Mutations in a nanobody designed against a Kitasatospora DUF1918 protein

The target is a DUF1918 domain-containing protein from Kitasatospora, possibly a single domain of it.

Target sequence: MSTPPRFALGDRVRTRIHLTSADWHPEQPDIPAGSLGTIDHIHPSGTRYGVMLDASVDRLSASMDADEIEAAGEGR

Starting nanobody, numbered sequentially like the target: QVQLQESGGGLVQPGGSLRLSCAASGRTKSRVDMGWFRQAPGKGREFVASISFSGRNTDYTDSVKGRFTISRDNAKNTMYLQMNNLKPEDTATYYCAREELYPDLPPGEIDYHWGQGTQVTVSS

A model of the two together, with the target as the first chain:
């Protein structure tokens, strides 16, 4: 039984981890766990994704491991 | 803007080891993957290894598995390639690559920022 990629382009996700300046950008706010973003890149291996975080202050997506994100339960 | 500077290349006998470094400077503070590519004379640039931002996910081309190890130190904005048991076919210019995930690119496309390259020559 093969496992398909967990997420598709355009999917809304939440971060499972807190991102600090040590992991991210000293001029950006910390990105708390549960923060929303959108998948805009899928690594061919399926192990990681490009995520455009809603709170991002730059124009670059964050590379996040598949286990660092989860499906968003939003809109409710 | 980011600048990438490779170092650690050189001339080595078969079976020898080298450790390449790639130091990033400028606008380095994005959560991105990095990798190594190589190009032998008269050939296209080929993938060697990649590493996720977390360092937990790595990929290697088949010909280097078990011999090369990619790693990164995000506090120093530096990526490494430990190359062991070098073979003449590993001779190439090795390029550091930093993935750029711009929102303006077509979905699933990656643009790379490249270093200038460092020469690795393995000869008996």
């Amino acid at each position: 039984m093969s496992t398909p990629p967990r997420f598709a382009l355009g999917d809304r996700v939440r971060t499972r981890i807190h991102l600090t300046s040590a992991d991210w950008h000293p001029e950006q706010p910390d990105i708390p766990a549960g923060s929303l973003g959108t998948i805009d890149h899928i690594h061919p291996s399926g192990t990681r994704y490009g995520v455009m975080l809603d709170a991002s202050v730059d124009r670059l997506s964050a590379s996040m491991d598949a286990d660092e994100i989860e499906a968003a339960g939003e809109g409710r | 803007q980011v600048q990438l500077q490779e170092s650690g290349g050189g001339l080595v006998q078969p079976g020898g080891s080298l450790r390449l470094s790639c130091a990033a400077s400028g606008r380095t503070k994005s959560r991105v993957d990095m990798g190594w590519f190589r190009q032998a004379p008269g050939k296209g640039r080929e993938f060697v290894a990649s590493i996720s931002f977390s360092g937990r996910n790595t990929d290697y081309t088949d010909s280097v598995k078990g011999r090369f190890t990619i790693s990164r130190d995000n506090a120093k904005n530096t990526m490494y390639l430990q190359m062991n048991n070098l073979k003449p076919e590993d001779t190439a210019t090795y390029y550091c690559a930093r993935e750029e995930l711009y929102p303006d690119l077509p979905p699933g496309e990656i643009d790379y920022h490249w270093g200038q390259g460092t020469q690795v020559t393995v000869s008996s």

Every structure and binding outcome below is computed, and none has been measured.

Round 1. R27L/D33E/R56H/G108S alters all three binder CDRs. D33 forms a salt bridge with target R48 and a hydrogen bond with target S63, R56 pairs with target D65, D67 and E68, and R27 and G108 only graze the target. The set is predicted to be a large loss for binding. No reliable complex emerges. Weakened charge pairing at position 56 may contribute, but no mutation is isolated.

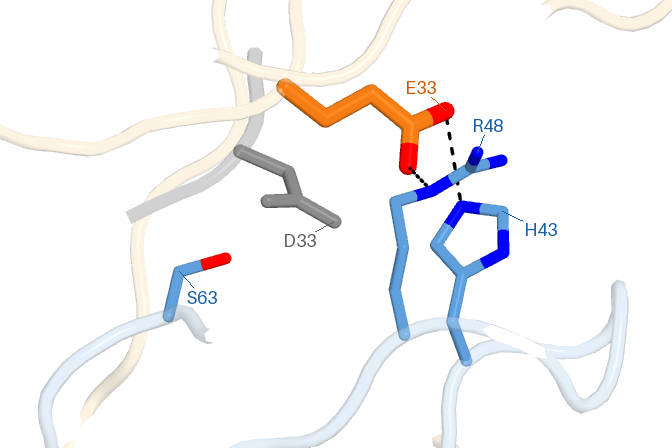
D33E beside target H43, R48 and S63, with the old side chain gray, the new one orange and target residues blue. Dashes in these pictures mark polar contacts in a single prediction; the text counts only contacts that most of the models share.

Round 2. R31L/D33S/S50Y replaces binder R31, which lies against target L19, W24 and A62, bonds to the S63 backbone and pairs with E68. Binder D33 and S50 both engage target R48. Carrying these mutations, the binder is expected to be much weaker than the incumbent, still the starting design. Its placement is uncertain, perhaps because several polar anchors disappear together.

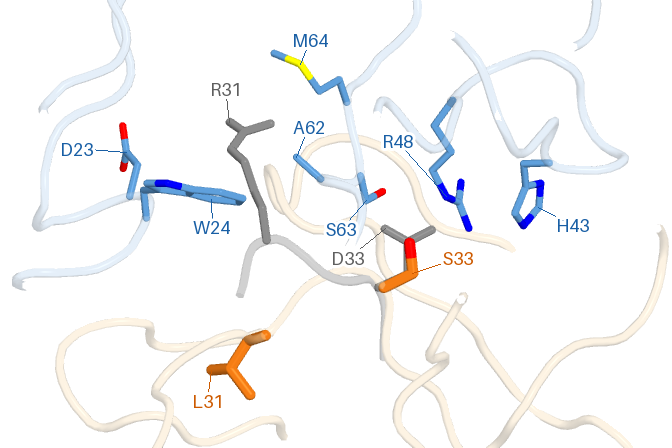
R31L/D33S laid onto the earlier pose, near target W24, R48 and S63.

Round 3. S30K lengthens a CDR1 residue that brushes target W24 and L60. The computed verdict is neutral, and S30 stays. Binder K30 and R31 gain backbone hydrogen bonds with target W24, but contacts with target P26 and A62 lapse, so the changes may cancel.

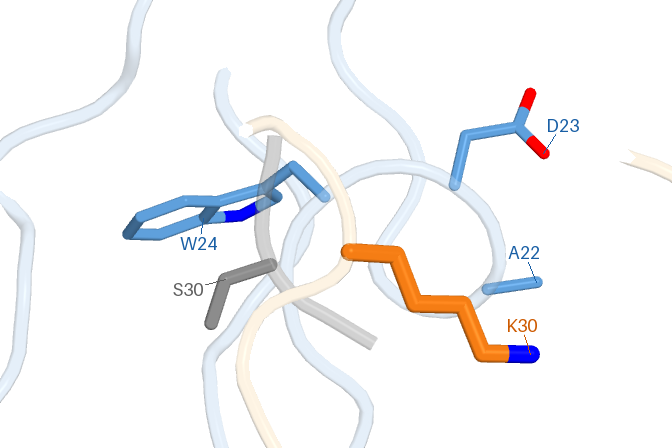
S30K near target A22, D23 and W24, with the old binder laid onto the new pose.

Round 4. In F53W/N57L/D104E, binder F53 rests on target D23, N57 touches target T47 and hydrogen-bonds to D65, and D104 pairs with target R59. The change plainly decreases predicted affinity. Without a dependable pose the cause is open, although leucine cannot reproduce the asparagine's side-chain hydrogen bond.

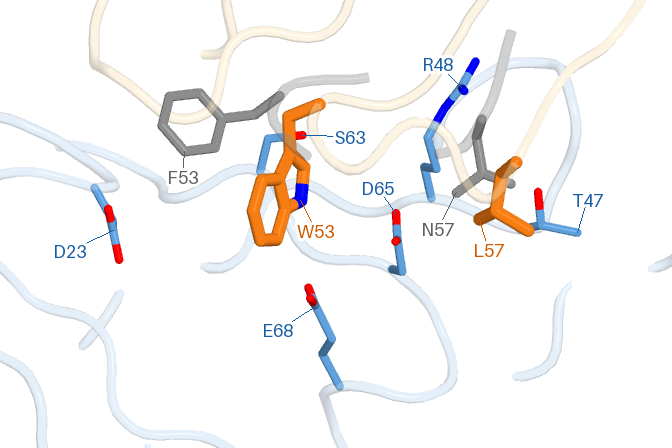
F53W/N57L with target D23, T47, R48 and D65.

Round 5. K29R/F53P/Y102P/D111S changes binder K29, which lies on target H25 and P26, F53 on target D23, Y102 on target L60, and D111, which has no stable partner. The combination is a predicted gain and becomes the incumbent. R29 now meets target W24 and L60, P53 meets target S63, and P102 grazes target H41, while S111 remains free. The prolines may stiffen CDR2 and CDR3 in useful shapes, but the credit cannot be divided.

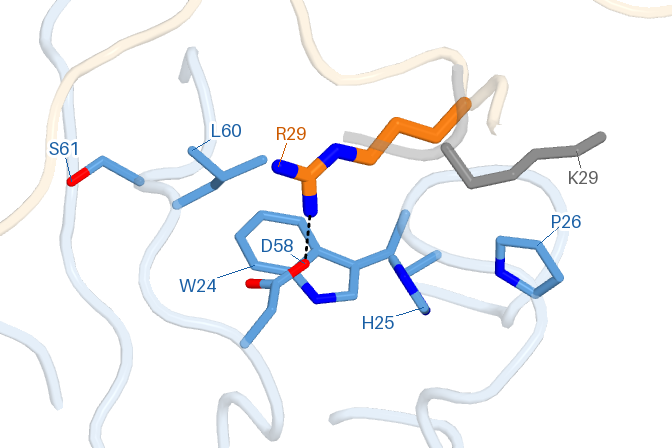
K29R among target W24, H25, P26 and L60.

Round 6. R29V/S52Y/D59V/L101F affects binder R29, against target W24 and L60; S52, which touches target R48 and bonds to D65; D59, paired with target R48; and L101, against target H41 and S61. So mutated, the binder is predicted to be far weaker than the incumbent. No trustworthy pose is found. Crowding by the aromatic rings and loss of the salt bridge are both possible causes.

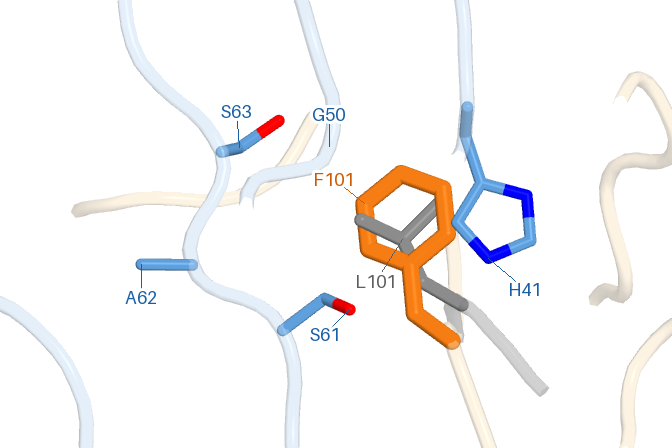
L101F beside target H41, S61, A62 and S63.

Round 7. N57Q adds a methylene to a CDR2 residue that touches target T47 and hydrogen-bonds to D65. The modelled verdict is a gain, and Q57 is kept. It gives up that bond but lies along target T47, R48 and D65, while binder L101 regains a backbone hydrogen bond with target S61. The longer amide may seat the binder better on these strands.

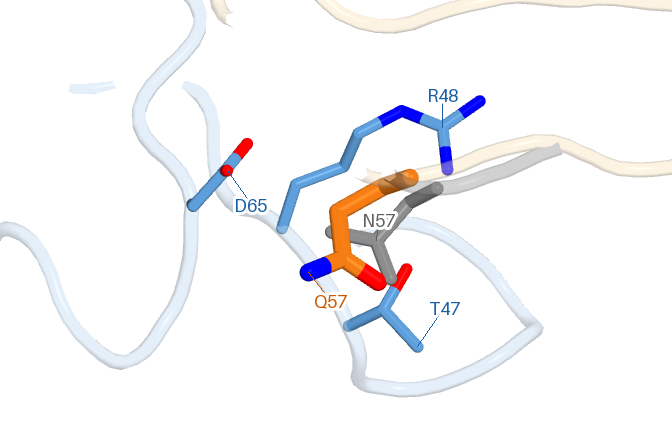
N57Q with target T47, R48 and D65.

Round 8. S30R/D33G/P103A replaces binder S30, loosely near target W24 and H25; D33, bonded to target R48 and S63; and P103, against target M52 and R59. Together they increase predicted affinity and are carried forward. The pose shifts: R30 makes a backbone hydrogen bond with target W24, G33 keeps only faint contact, and A103 comes free. Binder V32 reaches target S63 and P53 reaches target R48. Removing the aspartate may allow a closer approach that outweighs its salt bridge, though G33 is not tested alone here.

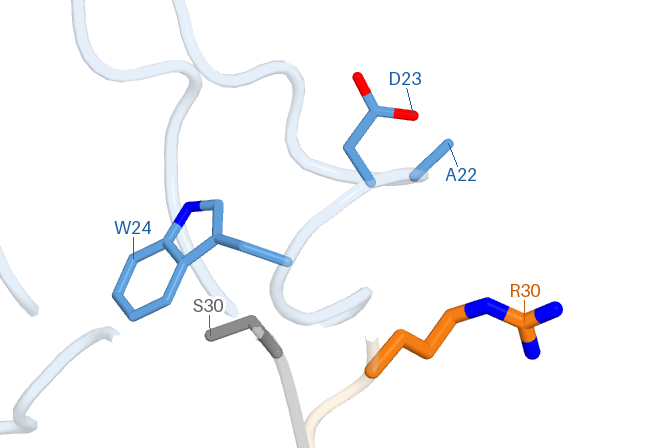
S30R near target A22, D23 and W24, with the old binder laid onto the new pose.

Round 9. M34T changes a CDR1 residue with no lasting target contact. It is predicted to be binding-neutral, and M34 stays. T34 likewise makes no steady contact, which probably explains the tolerance, and binder R30 adds contact with target W24 to no evident benefit.

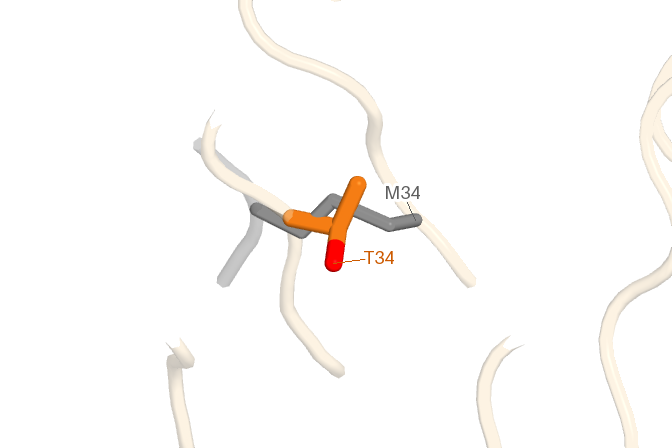
M34T, with no target residue close enough to draw.

Round 10. R30M/E99Q/L101S alters binder R30, backbone-bonded to target W24; E99, which hydrogen-bonds to target H43 and pairs with R48; and L101, which covers target H41 and S61 to S63. The resulting binder is expected to be much weaker than the incumbent. M30 rests on target W24 and H25, Q99 makes only a hydrogen bond to target R48, and S101 hardly reaches target S61. Losing both a charge pair and a hydrophobic contact is a plausible cause.

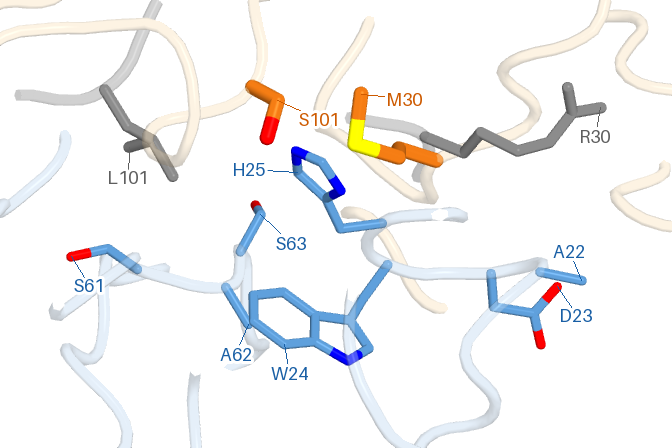
R30M/L101S with target W24, H25, S61, A62 and S63.

Round 11. G33E puts an acid back at a CDR1 position that only skims target R48 and S63. The computed verdict is a large loss. E33 does form a salt bridge with target R48 and touches H43, but binder V32, P53 and S54 lose contacts with target S63, M64 and D65, respectively. The side chain seems to prop the binder off this strand, costing more than the charge pair returns.

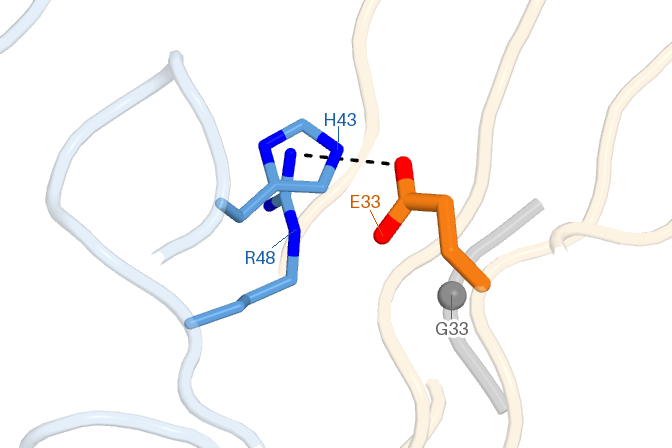
G33E beside target H43 and R48.

Round 12. E99L removes the CDR3 carboxylate that engages target H43 and R48. This change sharply decreases the binder's predicted affinity. L99 merely brushes target H41. Binder S50, S52 and D59 pick up contacts with target R48 but evidently do not compensate, suggesting that the acid matters at this particular spot.

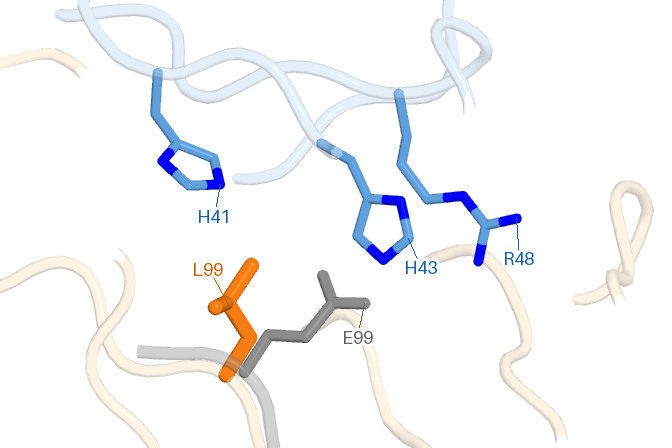
E99L near target H41, H43 and R48.

Round 13. L101Q makes a polar residue of the CDR3 leucine lying across target H41, S61, A62 and S63. It is a large predicted loss for binding. Q101 retains only slight contact with target S61, and binder V32 and P53 lose target S63 and M64. As serine also pulls away in round 10, this strand surface appears to favor a nonpolar partner.

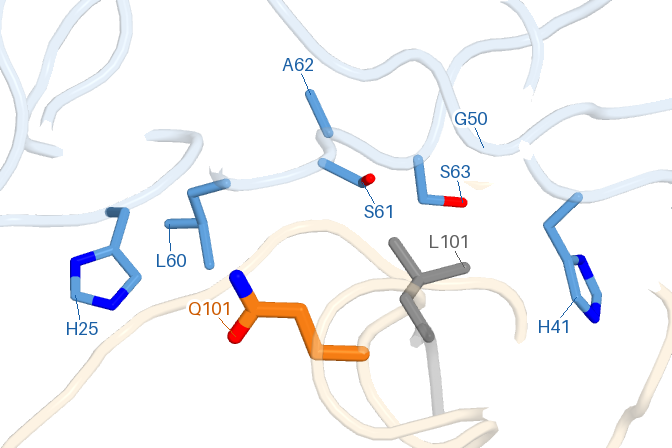
L101Q with target H41, S61, A62 and S63.

Round 14. E99Y sets an aromatic ring in place of the binder glutamate bonded to target H43 and R48. With it, the binder is modelled as far weaker than the incumbent. Y99 lies against target H43, but the salt bridge is gone and binder V32 and P53 leave the target strand. Ring contact apparently cannot replace the glutamate's polar bonds.

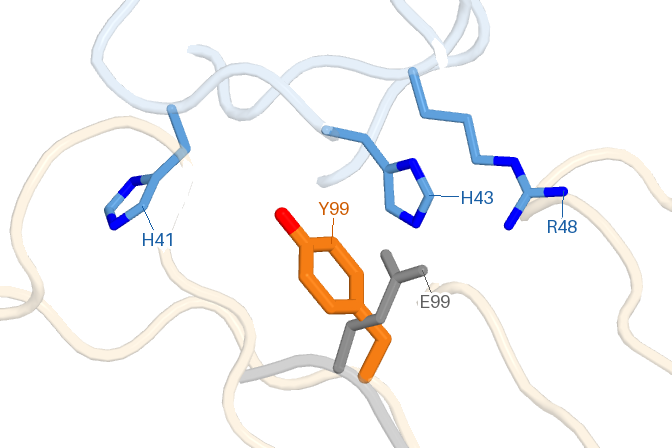
E99Y near target H41, H43 and R48.

Round 15. T28V/R29D/S50R/D59E replaces binder R29, which contacts target H25 and L60 and bonds to the S61 backbone. Binder T28 and S50 touch the target only lightly, and D59 now has no steady partner. The predicted verdict is a large loss. The complex cannot be placed reliably. Charge reversal at position 29, or a new arginine near target R48, could be responsible.

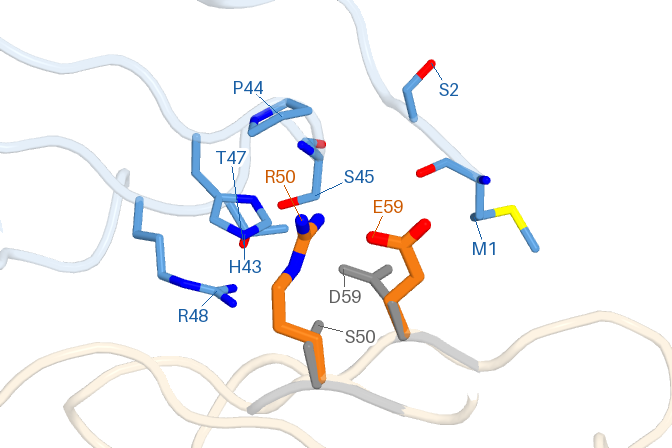
S50R/D59E laid onto the earlier pose, near target H43, T47 and R48.

Round 16. I51Q/E99D/P102Y changes binder I51, which grazes target R48; E99, bonded to target H43 and R48; and P102, now against target D40 and H41. The set greatly decreases predicted affinity. Q51 remains marginal, D99 keeps the salt bridge but not the bond to target H43, and Y102 makes little contact. Aspartate may be too short to serve both partners, although the lost proline could matter as much.

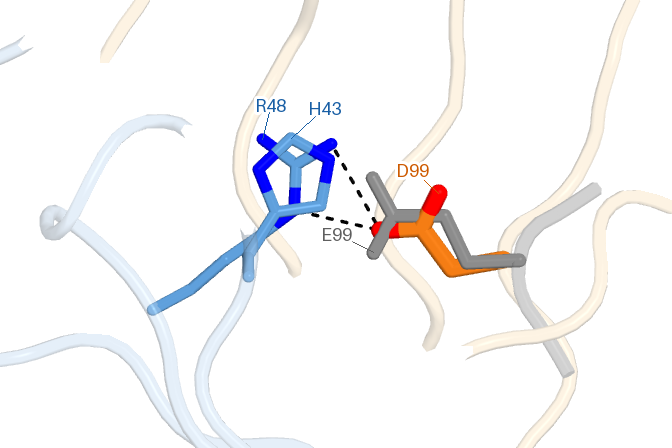
E99D beside target H43 and R48.

Round 17. R27H/S50N/S52R/S54L replaces binder R27, paired with target E27; S50, faintly touching target R48; and S52 and S54, both hydrogen-bonded to target D65. The combination is predicted to be a large loss for binding. No credible pose results, possibly because bulky side chains displace the serines around target D65.

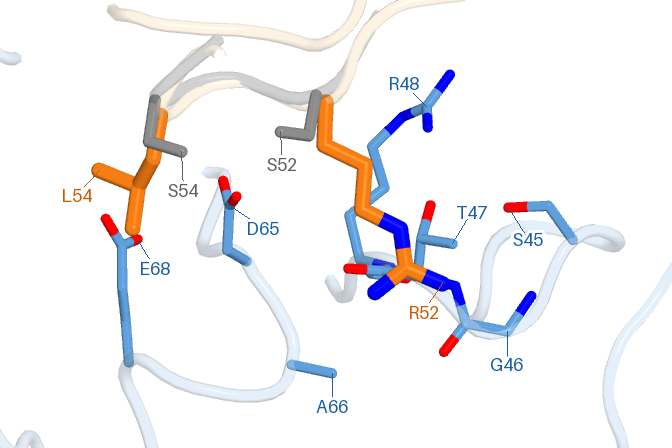
S52R/S54L laid onto the earlier pose, near target T47, R48 and D65.

Round 18. S52N enlarges one of the CDR2 serines bonded to target D65. Carrying it, the binder is expected to be much weaker than the incumbent. N52 keeps the bond, but binder S54 loses its backbone bond to target D65, and binder V32 and P53 lose target S63 and M64. Space here seems tight, consistent with the losses in the tyrosine and arginine variants.

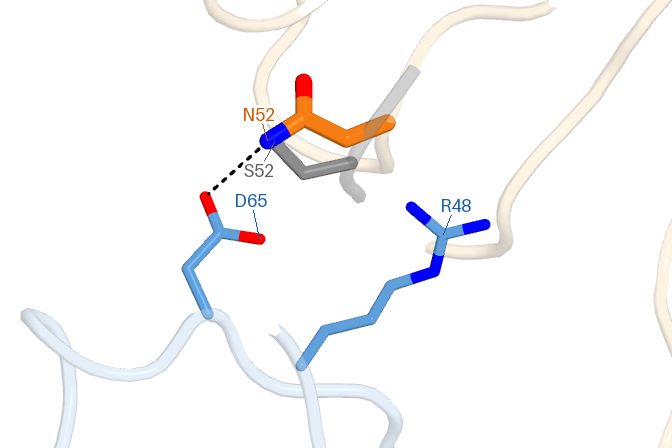
S52N with target R48 and D65.

Round 19. R30K exchanges basic residues at the CDR1 position whose backbone bonds to target W24. The computed verdict is a gain, and K30 is kept. It preserves that bond and also lies against target W24, perhaps fitting the helix better. Lysine here is neutral in round 3, so its benefit appears to depend on the intervening mutations.

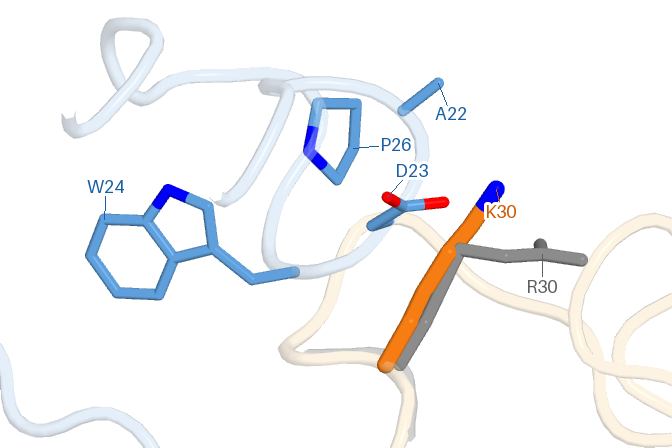
R30K near target A22, D23, W24 and P26.

The round 19 design is the best overall and carries K29R/S30K/D33G/F53P/N57Q/Y102P/P103A/D111S. It is predicted to bind far better than the starting design, with a confidently modelled interface.

Final sequence: QVQLQESGGGLVQPGGSLRLSCAASGRTRKRVGMGWFRQAPGKGREFVASISPSGRQTDYTDSVKGRFTISRDNAKNTMYLQMNNLKPEDTATYYCAREELPADLPPGEISYHWGQGTQVTVSS

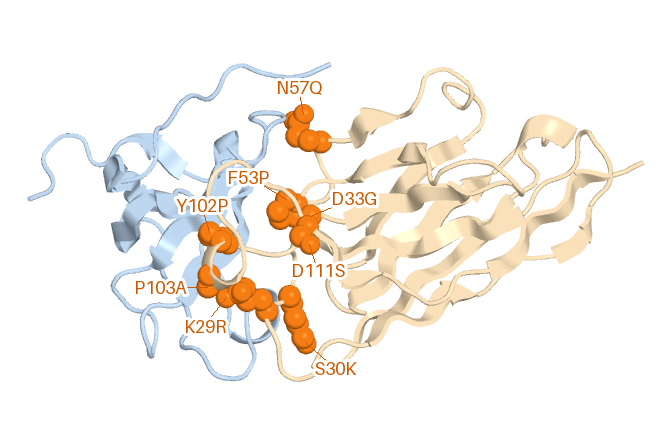
The final complex, with the target pale blue, the binder pale orange and side chains that differ from the start as orange spheres.

The predictions favor a binder that sits close along the target's S61 to D65 strand. That surface takes a hydrophobic leucine at binder position 101, with V32 and P53 alongside, and small hydrogen-bonding serines at 52 and 54 to hold target D65. Target H43 and R48 favor glutamate at binder position 99, and nearby glutamine at 57 is preferred to asparagine.

Around this core, the favored design places arginines at 27, 31 and 56 opposite target E27, D67 and E68, R29 against target H25 and L60, and lysine at 30 on target W24. Binder P102, P107 and I110 add nonpolar contacts, although these and the arginines are not tested singly.

The predictions disfavor a polar residue at binder position 101, an uncharged one at 99, added bulk at 52, and glutamate in place of glycine at 33. Even a new salt bridge is a poor trade when it appears to lift the binder off the strand.